# Mutations in a nanobody designed against the Tk-subtilisin propeptide

The target is the propeptide of Tk-subtilisin from Thermococcus kodakarensis.

Target sequence: GEQNTIRVIVSVDKAKFNPHEVLGIGGHIVYQFKLIPAVVVDVPANAVGKLKKMPGVEKVEFDHQAVLP

Starting nanobody, numbered sequentially along its chain: QVQLVESGGGLVQAGGSLRLSCAASGSTSGILAMGWYRQAPGKERELVAAIFTGSGSTYYADSVKGRFTISRDNAKNTVYLQMNSLKPEDTAVYYCAADVFLETGLYWGQGTQVTVSS

Folding the sequences together gives this model.
């Protein structure tokens, strides 16, 4: 079966956050917000804990409106 | 294509209140966040407040924290900016903006003037 990938909005401190580190936990940046310092990220569900601990990550929240097709 | 229409601007005395509205129409299902920028004469446009359309999480510029509140009516695709304890420094054109999934830029409204007299 497919890995359990979830889509989340990640609010970041731009000075500390390195988008390339998302790849290191098996994730992928799908969209970068223009309005606020945040990104839409697909990650394996088992990597959410690592994502929350990543430098510069201030908040991780589930976004029902950015659901994968 | 998203269209944004602001309303609620006007003239108000310092210490007073105004409520701005921004109605989104068109292809609104992709809007992930909405917010307000303002531009005072001779200054760059600056972010005032923003709200995530899904979670309802909010962000504020330091200059307005505790005085302004952003909120959203999901049923109407409308965001509001409640502006209390207004100061002459809040005088600006206020622009609604929408951050749409996978679009390269923000959608903008035409702006609504807020003038705070001392």
């Amino acid at each position: 079966g497919e890995q359990n990938t979830i889509r989340v909005i990640v609010s970041v401190d731009k000075a500390k956050f390195n988008p390339h580190e998302v790849l290191g936990i098996g994730g992928h940046i799908v969209y970068q917000f223009k309005l606020i310092p945040a990104v839409v990220v697909d990650v394996p569900a088992n990597a959410v804990g690592k994502l929350k601990k990543m430098p510069g990550v201030e908040k991780v929240e589930f976004d029902h409106q950015a659901v994968l097709p | 294509q998203v269209q944004l229409v602001e309303s609620g601007g006007g003239l108000v005395q310092a210490g007073g209140s105004l409520r701005l509205s921004c109605a989104a129409s068109g292809s609104t299902s992709g809007i992930l966040a909405m917010g307000w920028y303002r531009q005072a004469p001779g200054k760059e446009r600056e972010l005032v407040a923003a709200i995530f359309t899904g979670s309802g999480s909010t962000y504020y510029a330091d200059s307005v924290k505790g005085r302004f509140t952003i909120s959203r009516d999901n049923a109407k695709n409308t965001v509001y900016l409640q502006m209390n304890s207004l100061k002459p420094e809040d005088t600006a054109v206020y622009y609604c903006a929408a951050d749409v999934f996978l679009e390269t830029g923000l959608y903008w409204g035409q702006g609504t003037q807020v003038t705070v007299s001392s």

All structures here are modelled, and every effect on binding is a prediction drawn from them rather than a measurement.

1. The first variant combines D99Y, F101Q and L106A in CDR3. The binder's Asp99 hydrogen-bonds to target Tyr31 and the backbone of Lys34 and Leu35, and also lies against Phe33. Binder Phe101 rests on target Val30 and Tyr31, and binder Leu106 on target Lys34 and Leu35. The prediction is a large loss in affinity relative to the starting design. No reliable pose emerges, plausibly because polar and hydrophobic contacts are disturbed together.

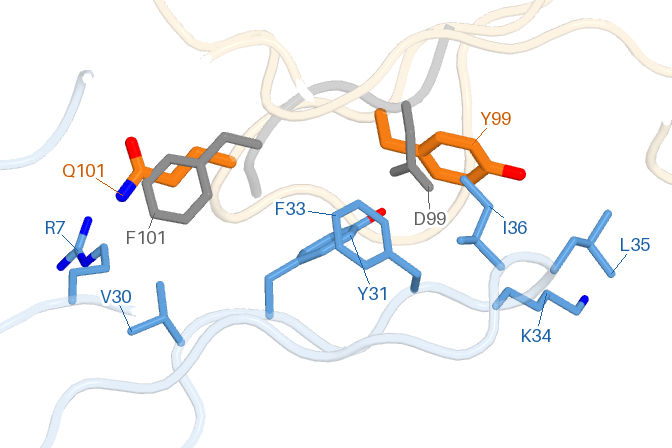
D99Y and F101Q near target Val30, Tyr31, Lys34 and Leu35, with old side chains gray, new ones orange and target residues blue. The close-ups each come from a single predicted structure, whose polar contacts are dashed; some don't hold up in repeat predictions, and the text doesn't count them.

2. G54W enlarges a CDR2 glycine that grazes target Asp63 and Gln65, while L106E puts a charge on the position touching target Lys34 and Leu35. Carrying both, the binder is predicted to bind worse than the running best. Its placement is uncertain. Tryptophan may crowd the loop, or glutamate may suit Leu35 poorly.

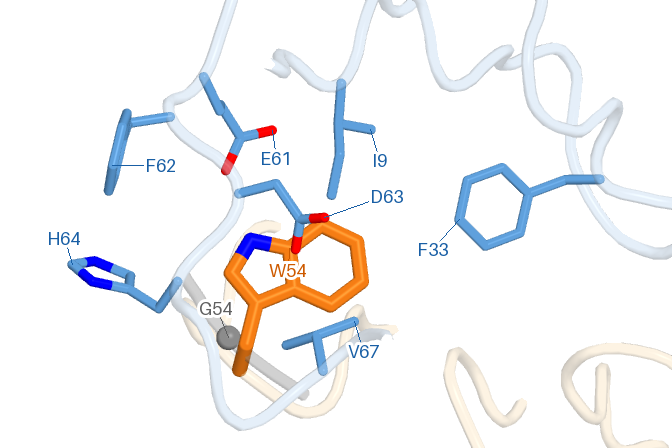
G54W near target Glu61, Asp63 and His64.

3. T53I and S57G alter CDR2, where Thr53 brushes target Gln65 and Ser57 hydrogen-bonds to target Lys59 and Glu61. With this pair, binding is expected to increase, and the variant becomes the running best. Ile53 remains peripheral and Gly57 gives up the serine's bonds. Elsewhere, binder Gly54 gains a backbone hydrogen bond with target His64, Val100 gains one to target Lys34, and Leu32 reaches target Leu68, although Phe101 leaves target Val30. The benefit may come from the loops settling differently, but neither mutation can be credited alone.

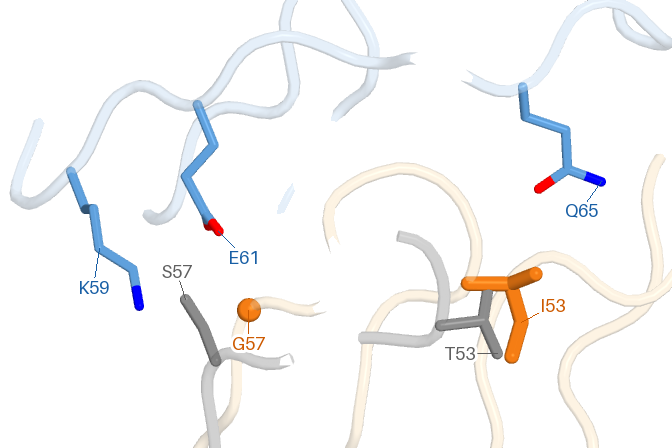
S57G and T53I with target Lys59, Glu61 and Gln65.

4. D99S shortens the CDR3 aspartate, which now also forms a salt bridge with target Lys34, and G105S changes a glycine at the fringe of that lysine. In the model, this looks like a far worse binder than the running best. There is no dependable pose. Serine is uncharged and probably too short to reproduce the aspartate's bonds, though Ser105 may contribute.

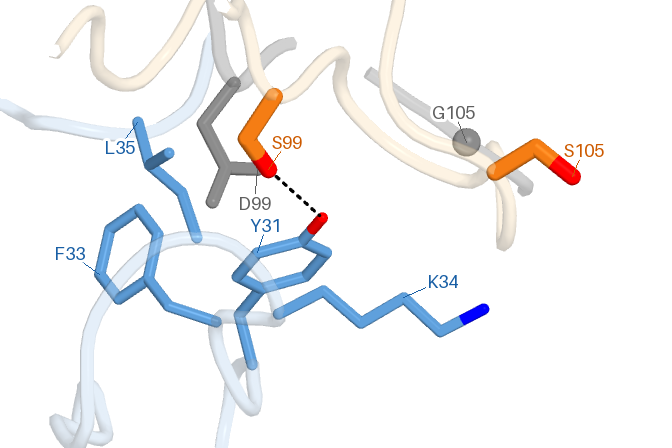
D99S and G105S beside target Tyr31, Phe33, Lys34 and Leu35.

5. F52W enlarges the CDR2 ring that sits against target Ile9, Phe33, Ile36 and Ala38. The mutation is predicted to impair binding severely. Trp52 keeps Ile9 and Ile36 and meets Glu61, but loses Phe33 and Ala38, and the backbone bond between binder Gly54 and target His64 disappears. The indole seems too bulky to seat properly on this hydrophobic patch.

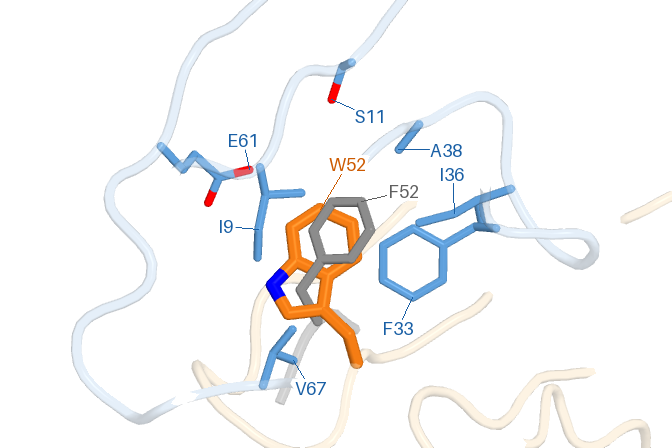
F52W among target Ile9, Phe33, Ile36, Ala38 and Glu61.

6. G35S changes a CDR1 glycine marginally in contact with target Leu35. It comes with F52Y, on the hydrophobic patch, and G57T, near target Glu61. The computed result is a large loss in affinity. The binder cannot be placed with confidence. A tyrosine hydroxyl could be costly among nonpolar side chains, but the three effects are inseparable.

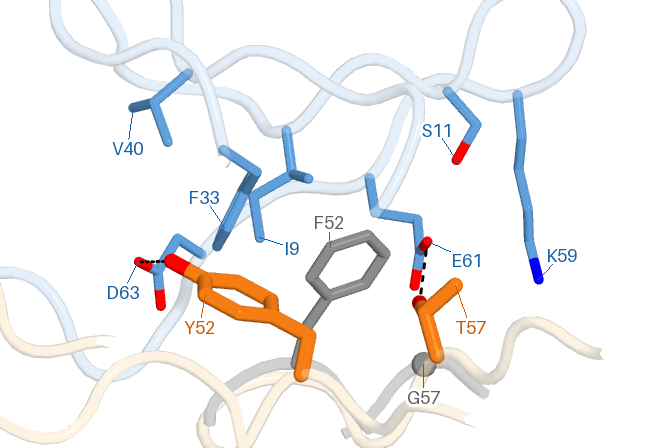
F52Y and G57T near target Ile9, Phe33, Lys59 and Glu61.

7. S55F replaces a CDR2 serine that lies against target Glu61 and hydrogen-bonds to it. Carrying S55F, the binder is expected to bind less well than the running best. Phe55 touches target Ile9 and Glu61 but cannot supply the bond. Binder Ala33 also loses target Phe33, Phe52 loses target Ala38, and the Gly54 backbone bond goes. A small hydroxyl apparently suits this carboxylate better than a ring that unsettles its neighbours.

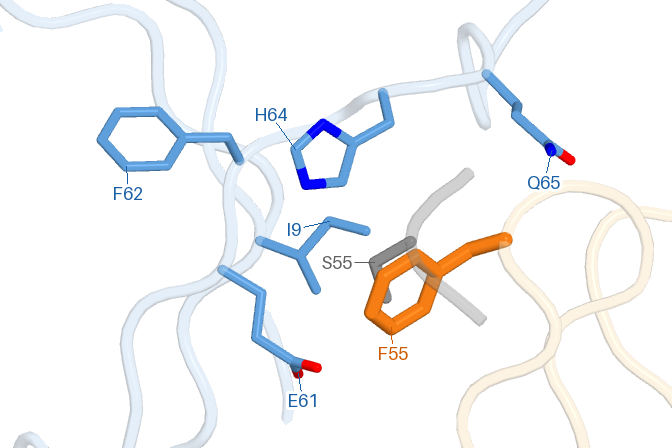
S55F with target Ile9, Glu61 and His64.

8. L102G removes a CDR3 side chain that has only glancing contact with target Tyr31. Binding is expected to increase relative to the running best, and the mutation is kept. Gly102 is equally marginal, so the contacts do not explain the gain. Glycine may ease the turn of the loop.

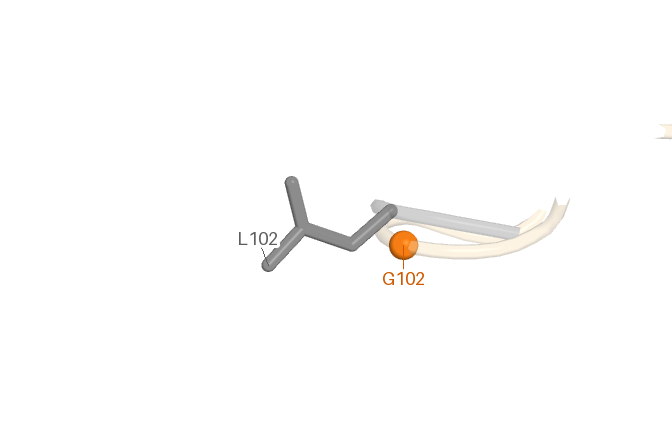
L102G, with no target residue close enough to be drawn.

9. L32V shortens a CDR1 leucine touching target Tyr31, Phe33, Val67 and Leu68, and G54N replaces the glycine whose backbone bonds to target His64. The variant looks, by prediction, like a worse binder than the running best. Val32 retains only Tyr31 and Phe33, while Asn54 trades the His64 bond for one to Asp63. Binder Thr58 also loses a backbone bond to target Lys59. The new bond probably fails to repay these losses.

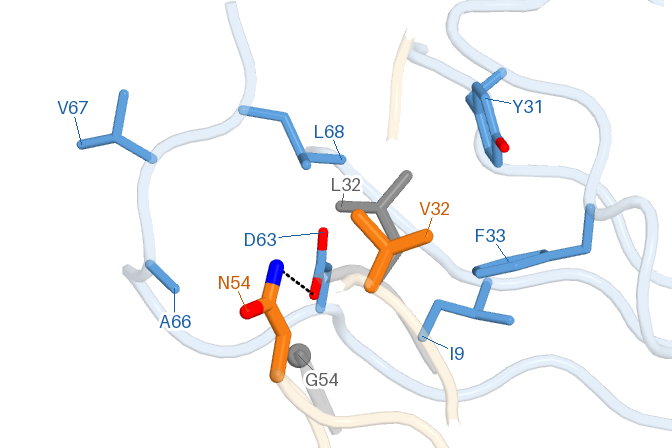
L32V and G54N near target Tyr31, Phe33, Asp63, Val67 and Leu68.

10. F52L puts a smaller aliphatic side chain in place of the ring contacting target Ile9, Phe33, Ile36 and Ala38. It is predicted to impair binding. Leu52 holds all but Ala38, while binder Leu47 parts from target Ile36 and the Gly54 backbone bond is lost. Leucine has suitable chemistry but seems to fill the patch less completely.

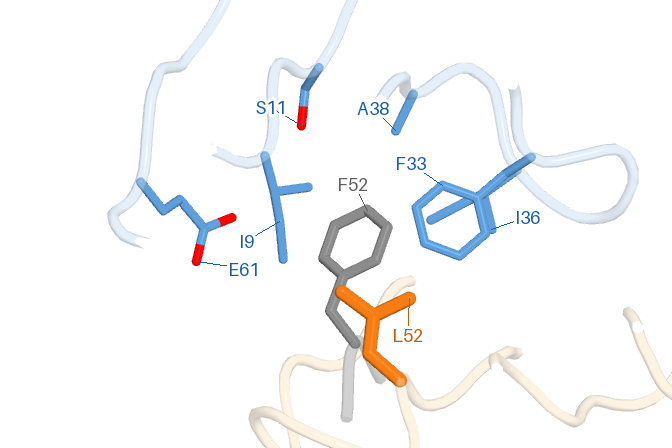
F52L among target Ile9, Phe33, Ile36 and Ala38.

11. F52L returns with L32Y and G57T. Before the change, binder Leu32 touches target Tyr31, Phe33, Val67 and Leu68, Phe52 covers the hydrophobic patch, and Gly57 skims target Glu61. The prediction is a gain in affinity, and all three mutations enter the running best. The binder shifts, with Tyr32 lying against target Phe33, Val40, Asp63 and Gln65 and hydrogen-bonding to Asp63. Leu52 contacts target Ile9, Phe33 and Ile36, and Thr57 bonds to target Lys59 and Glu61. Binder Tyr59 gains a bond to target Ser11 and Phe101 reaches target Val30 and Val40, although Tyr37 and Gly54 lose their bonds to the target backbone. Since F52L alone is unfavourable, the gain presumably depends on one or both new hydroxyl-bearing residues, or on the pose the three allow together.

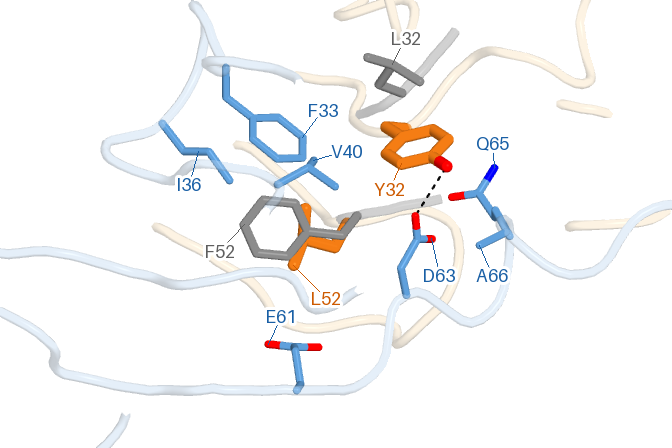
L32Y and F52L with target Phe33, Ile36, Val40, Asp63 and Gln65.

12. L106G strips away the CDR3 side chain resting on target Lys34 and Leu35. Carrying it, the binder is modelled to bind worse than the running best. Gly106 only grazes Lys34, and binder Phe101 loses target Val40. Binder Tyr37 and Ala97 make new contacts with target Leu35, but these apparently do not replace the leucine's nonpolar cover.

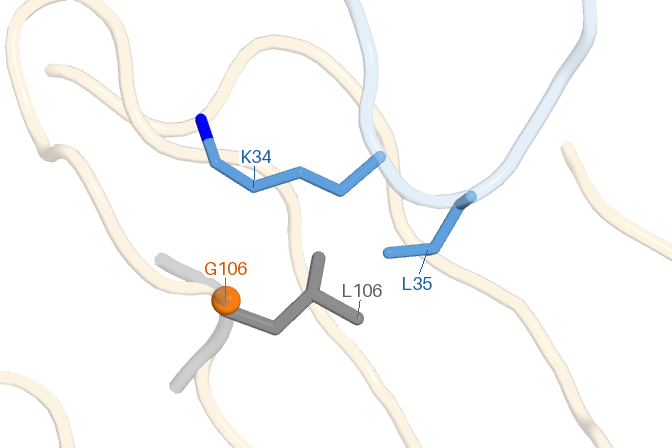
L106G beside target Lys34 and Leu35.

13. Y59H changes the CDR2 tyrosine that bonds to target Ser11 and leans on Ile36, while G102S changes the CDR3 glycine near target Tyr31. Binding is expected to fall sharply relative to the running best. His59 touches target Ile36 and Pro37 but misses Ser11, and Ser102 stays peripheral. The lost bond is a likely cause, though losing glycine's flexibility may also matter.

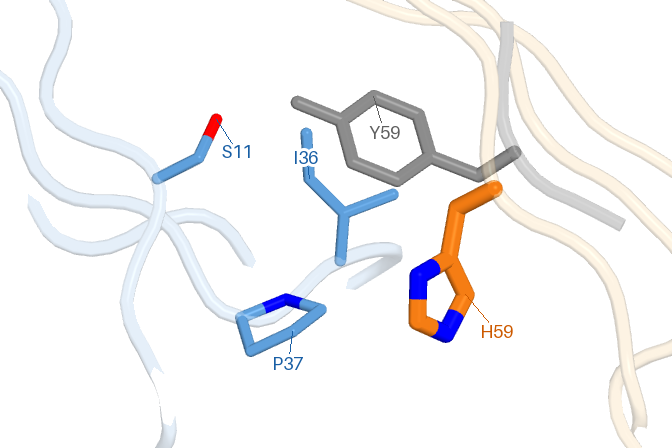
Y59H with target Ser11, Ile36 and Pro37.

14. L52H introduces a polar ring where the binder's leucine meets target Ile9, Phe33 and Ile36. In the model, this looks like a much worse binder than the running best. His52 keeps only Ile9, binder Tyr32 loses its packing against target Asp63, and Phe101 leaves target Val40. The patch probably offers little to compensate for desolvating an imidazole.

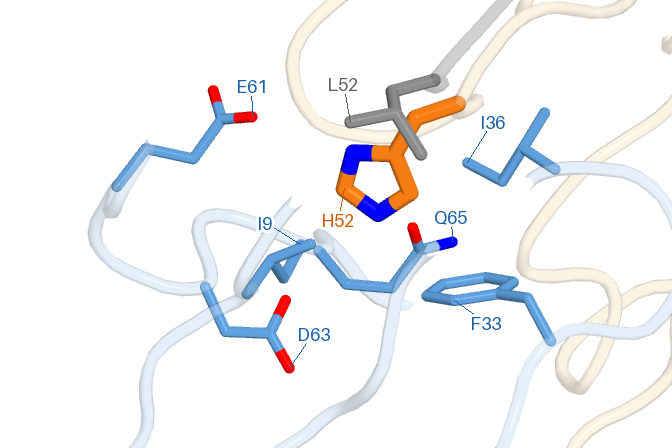
L52H near target Ile9, Phe33 and Ile36.

15. A33Y enlarges a CDR1 alanine against target Phe33. In CDR3, D99N neutralises the aspartate bonded to target Tyr31, Lys34 and Leu35, and E103Y replaces a glutamate on the margin of Tyr31 and Lys34. Together they are predicted to impair binding greatly. No trustworthy pose results. Crowding at position 33 and loss of charge at 99 are both plausible causes.

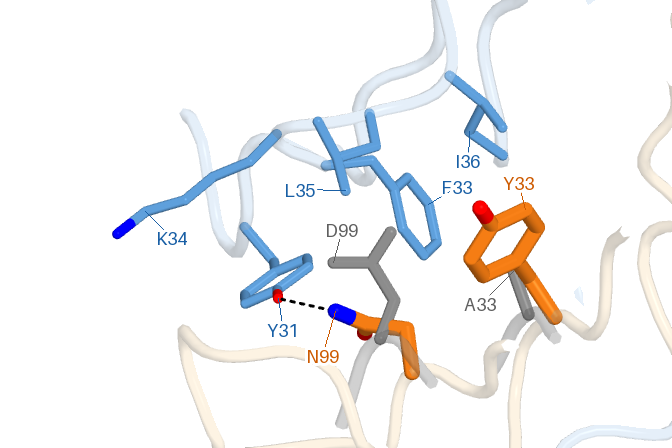
D99N and A33Y near target Tyr31, Phe33, Lys34 and Leu35.

16. I31K changes a CDR1 residue whose backbone bonds to target Gln65. It accompanies D99Y, at the hydrogen-bonding aspartate, and G102Y, beside target Tyr31. The calculation gives a large loss in affinity. The pose is again unresolved, as in every variant so far that replaces Asp99, although each carries other mutations too.

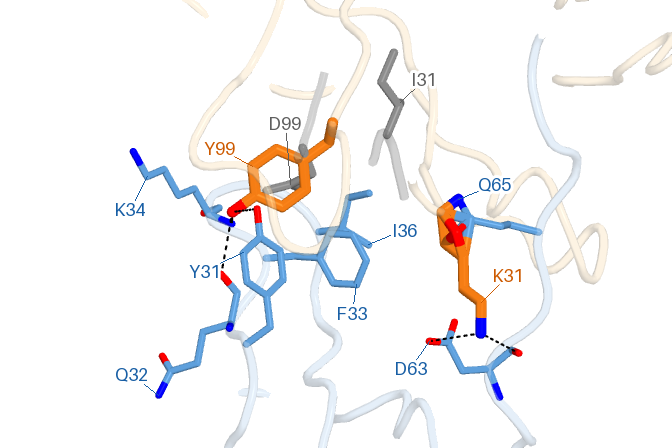
D99Y and I31K near target Tyr31, Phe33, Lys34 and Gln65.

17. D99F alone replaces the aspartate that bonds to target Tyr31 and the backbone of Lys34 and Leu35. The binder is predicted to bind far worse than the running best. No convincing pose is found, and here the effect belongs to one position. Because serine, asparagine and tyrosine variants also fare badly, a compact carboxylate accepting hydrogen bonds from this target loop seems to be required.

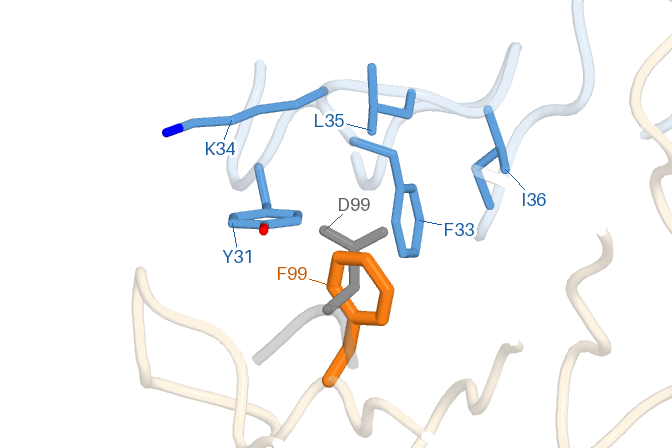
D99F with target Tyr31, Phe33, Lys34 and Leu35.

18. Y32T shortens the CDR1 tyrosine that touches target Phe33, Val40 and Gln65 and bonds to Asp63, while T104E changes a CDR3 threonine just within reach of target Lys34. Binding is expected to decrease greatly relative to the running best. The binder shifts, and Thr32 bonds to target Tyr31 and touches Phe33 without reaching Asp63. Glu104 remains marginal. Binder Asp99 gains a salt bridge with target Lys34, but Ile31 loses its bond to target Gln65, and Phe101 exchanges target Val30 and Val40 for Leu68. The tyrosine's reach is probably missed, though T104E is not tested separately.

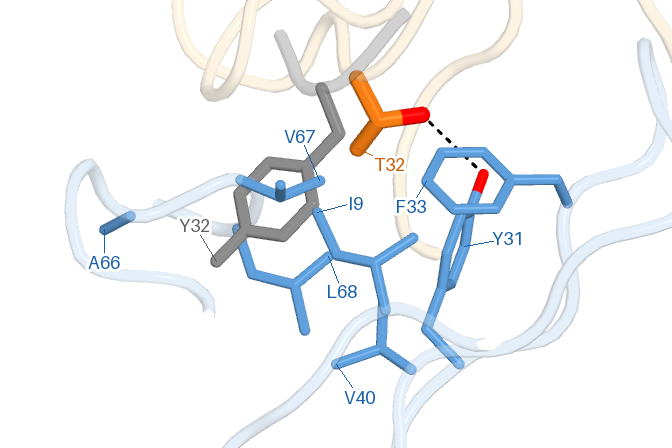
Y32T near target Tyr31, Phe33 and Val40.

The best design overall is variant 11, which differs from the start by L32Y, F52L, T53I, S57T and L102G. It has a confidently modelled interface and is predicted to bind far better than the starting nanobody.

Final sequence: QVQLVESGGGLVQAGGSLRLSCAASGSTSGIYAMGWYRQAPGKERELVAAILIGSGTTYYADSVKGRFTISRDNAKNTVYLQMNSLKPEDTAVYYCAADVFGETGLYWGQGTQVTVSS

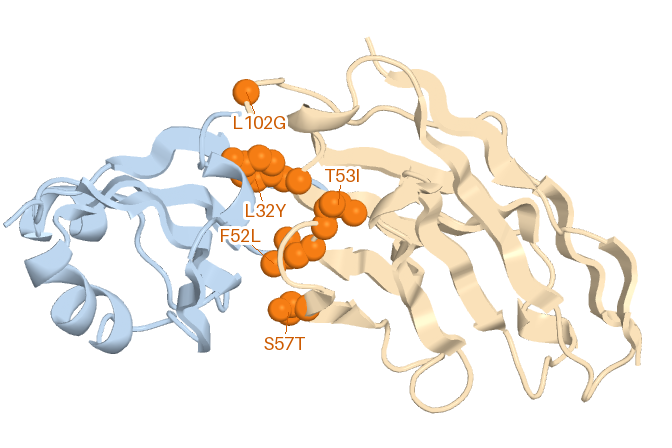
The final complex, with the target pale blue, the binder pale orange and the side chains that differ from the start as orange spheres.

The predictions favour a binder that grips the target segment from Tyr31 to Leu35 with aspartate at position 99, for which no tested replacement serves. Nonpolar binder residues surround it, with Leu106 and framework Tyr37 on target Leu35, Ala33 on target Phe33, and Phe101 on target Val30, Tyr31 and Val40. The patch of target Ile9, Phe33 and Ile36 prefers a medium-sized hydrophobic residue at binder position 52, either phenylalanine or, alongside Tyr32 and Thr57, leucine.

At the polar rim, the models favour hydroxyl groups of the appropriate length: binder Tyr32 for target Asp63, Ser55 for Glu61, Thr57 for Lys59 and Glu61, and Tyr59 for Ser11. Apart from Ser55, the support for these comes from combined mutations, and position 57 also accommodates glycine in an earlier pose. Glycine is preferred to leucine at 102. The changes to avoid are replacing Asp99, placing an oversized or polar ring at 52, putting a bulky hydrophobe at 55 and removing the side chain at 106, and, less certainly, shortening residue 32 or replacing Gly54.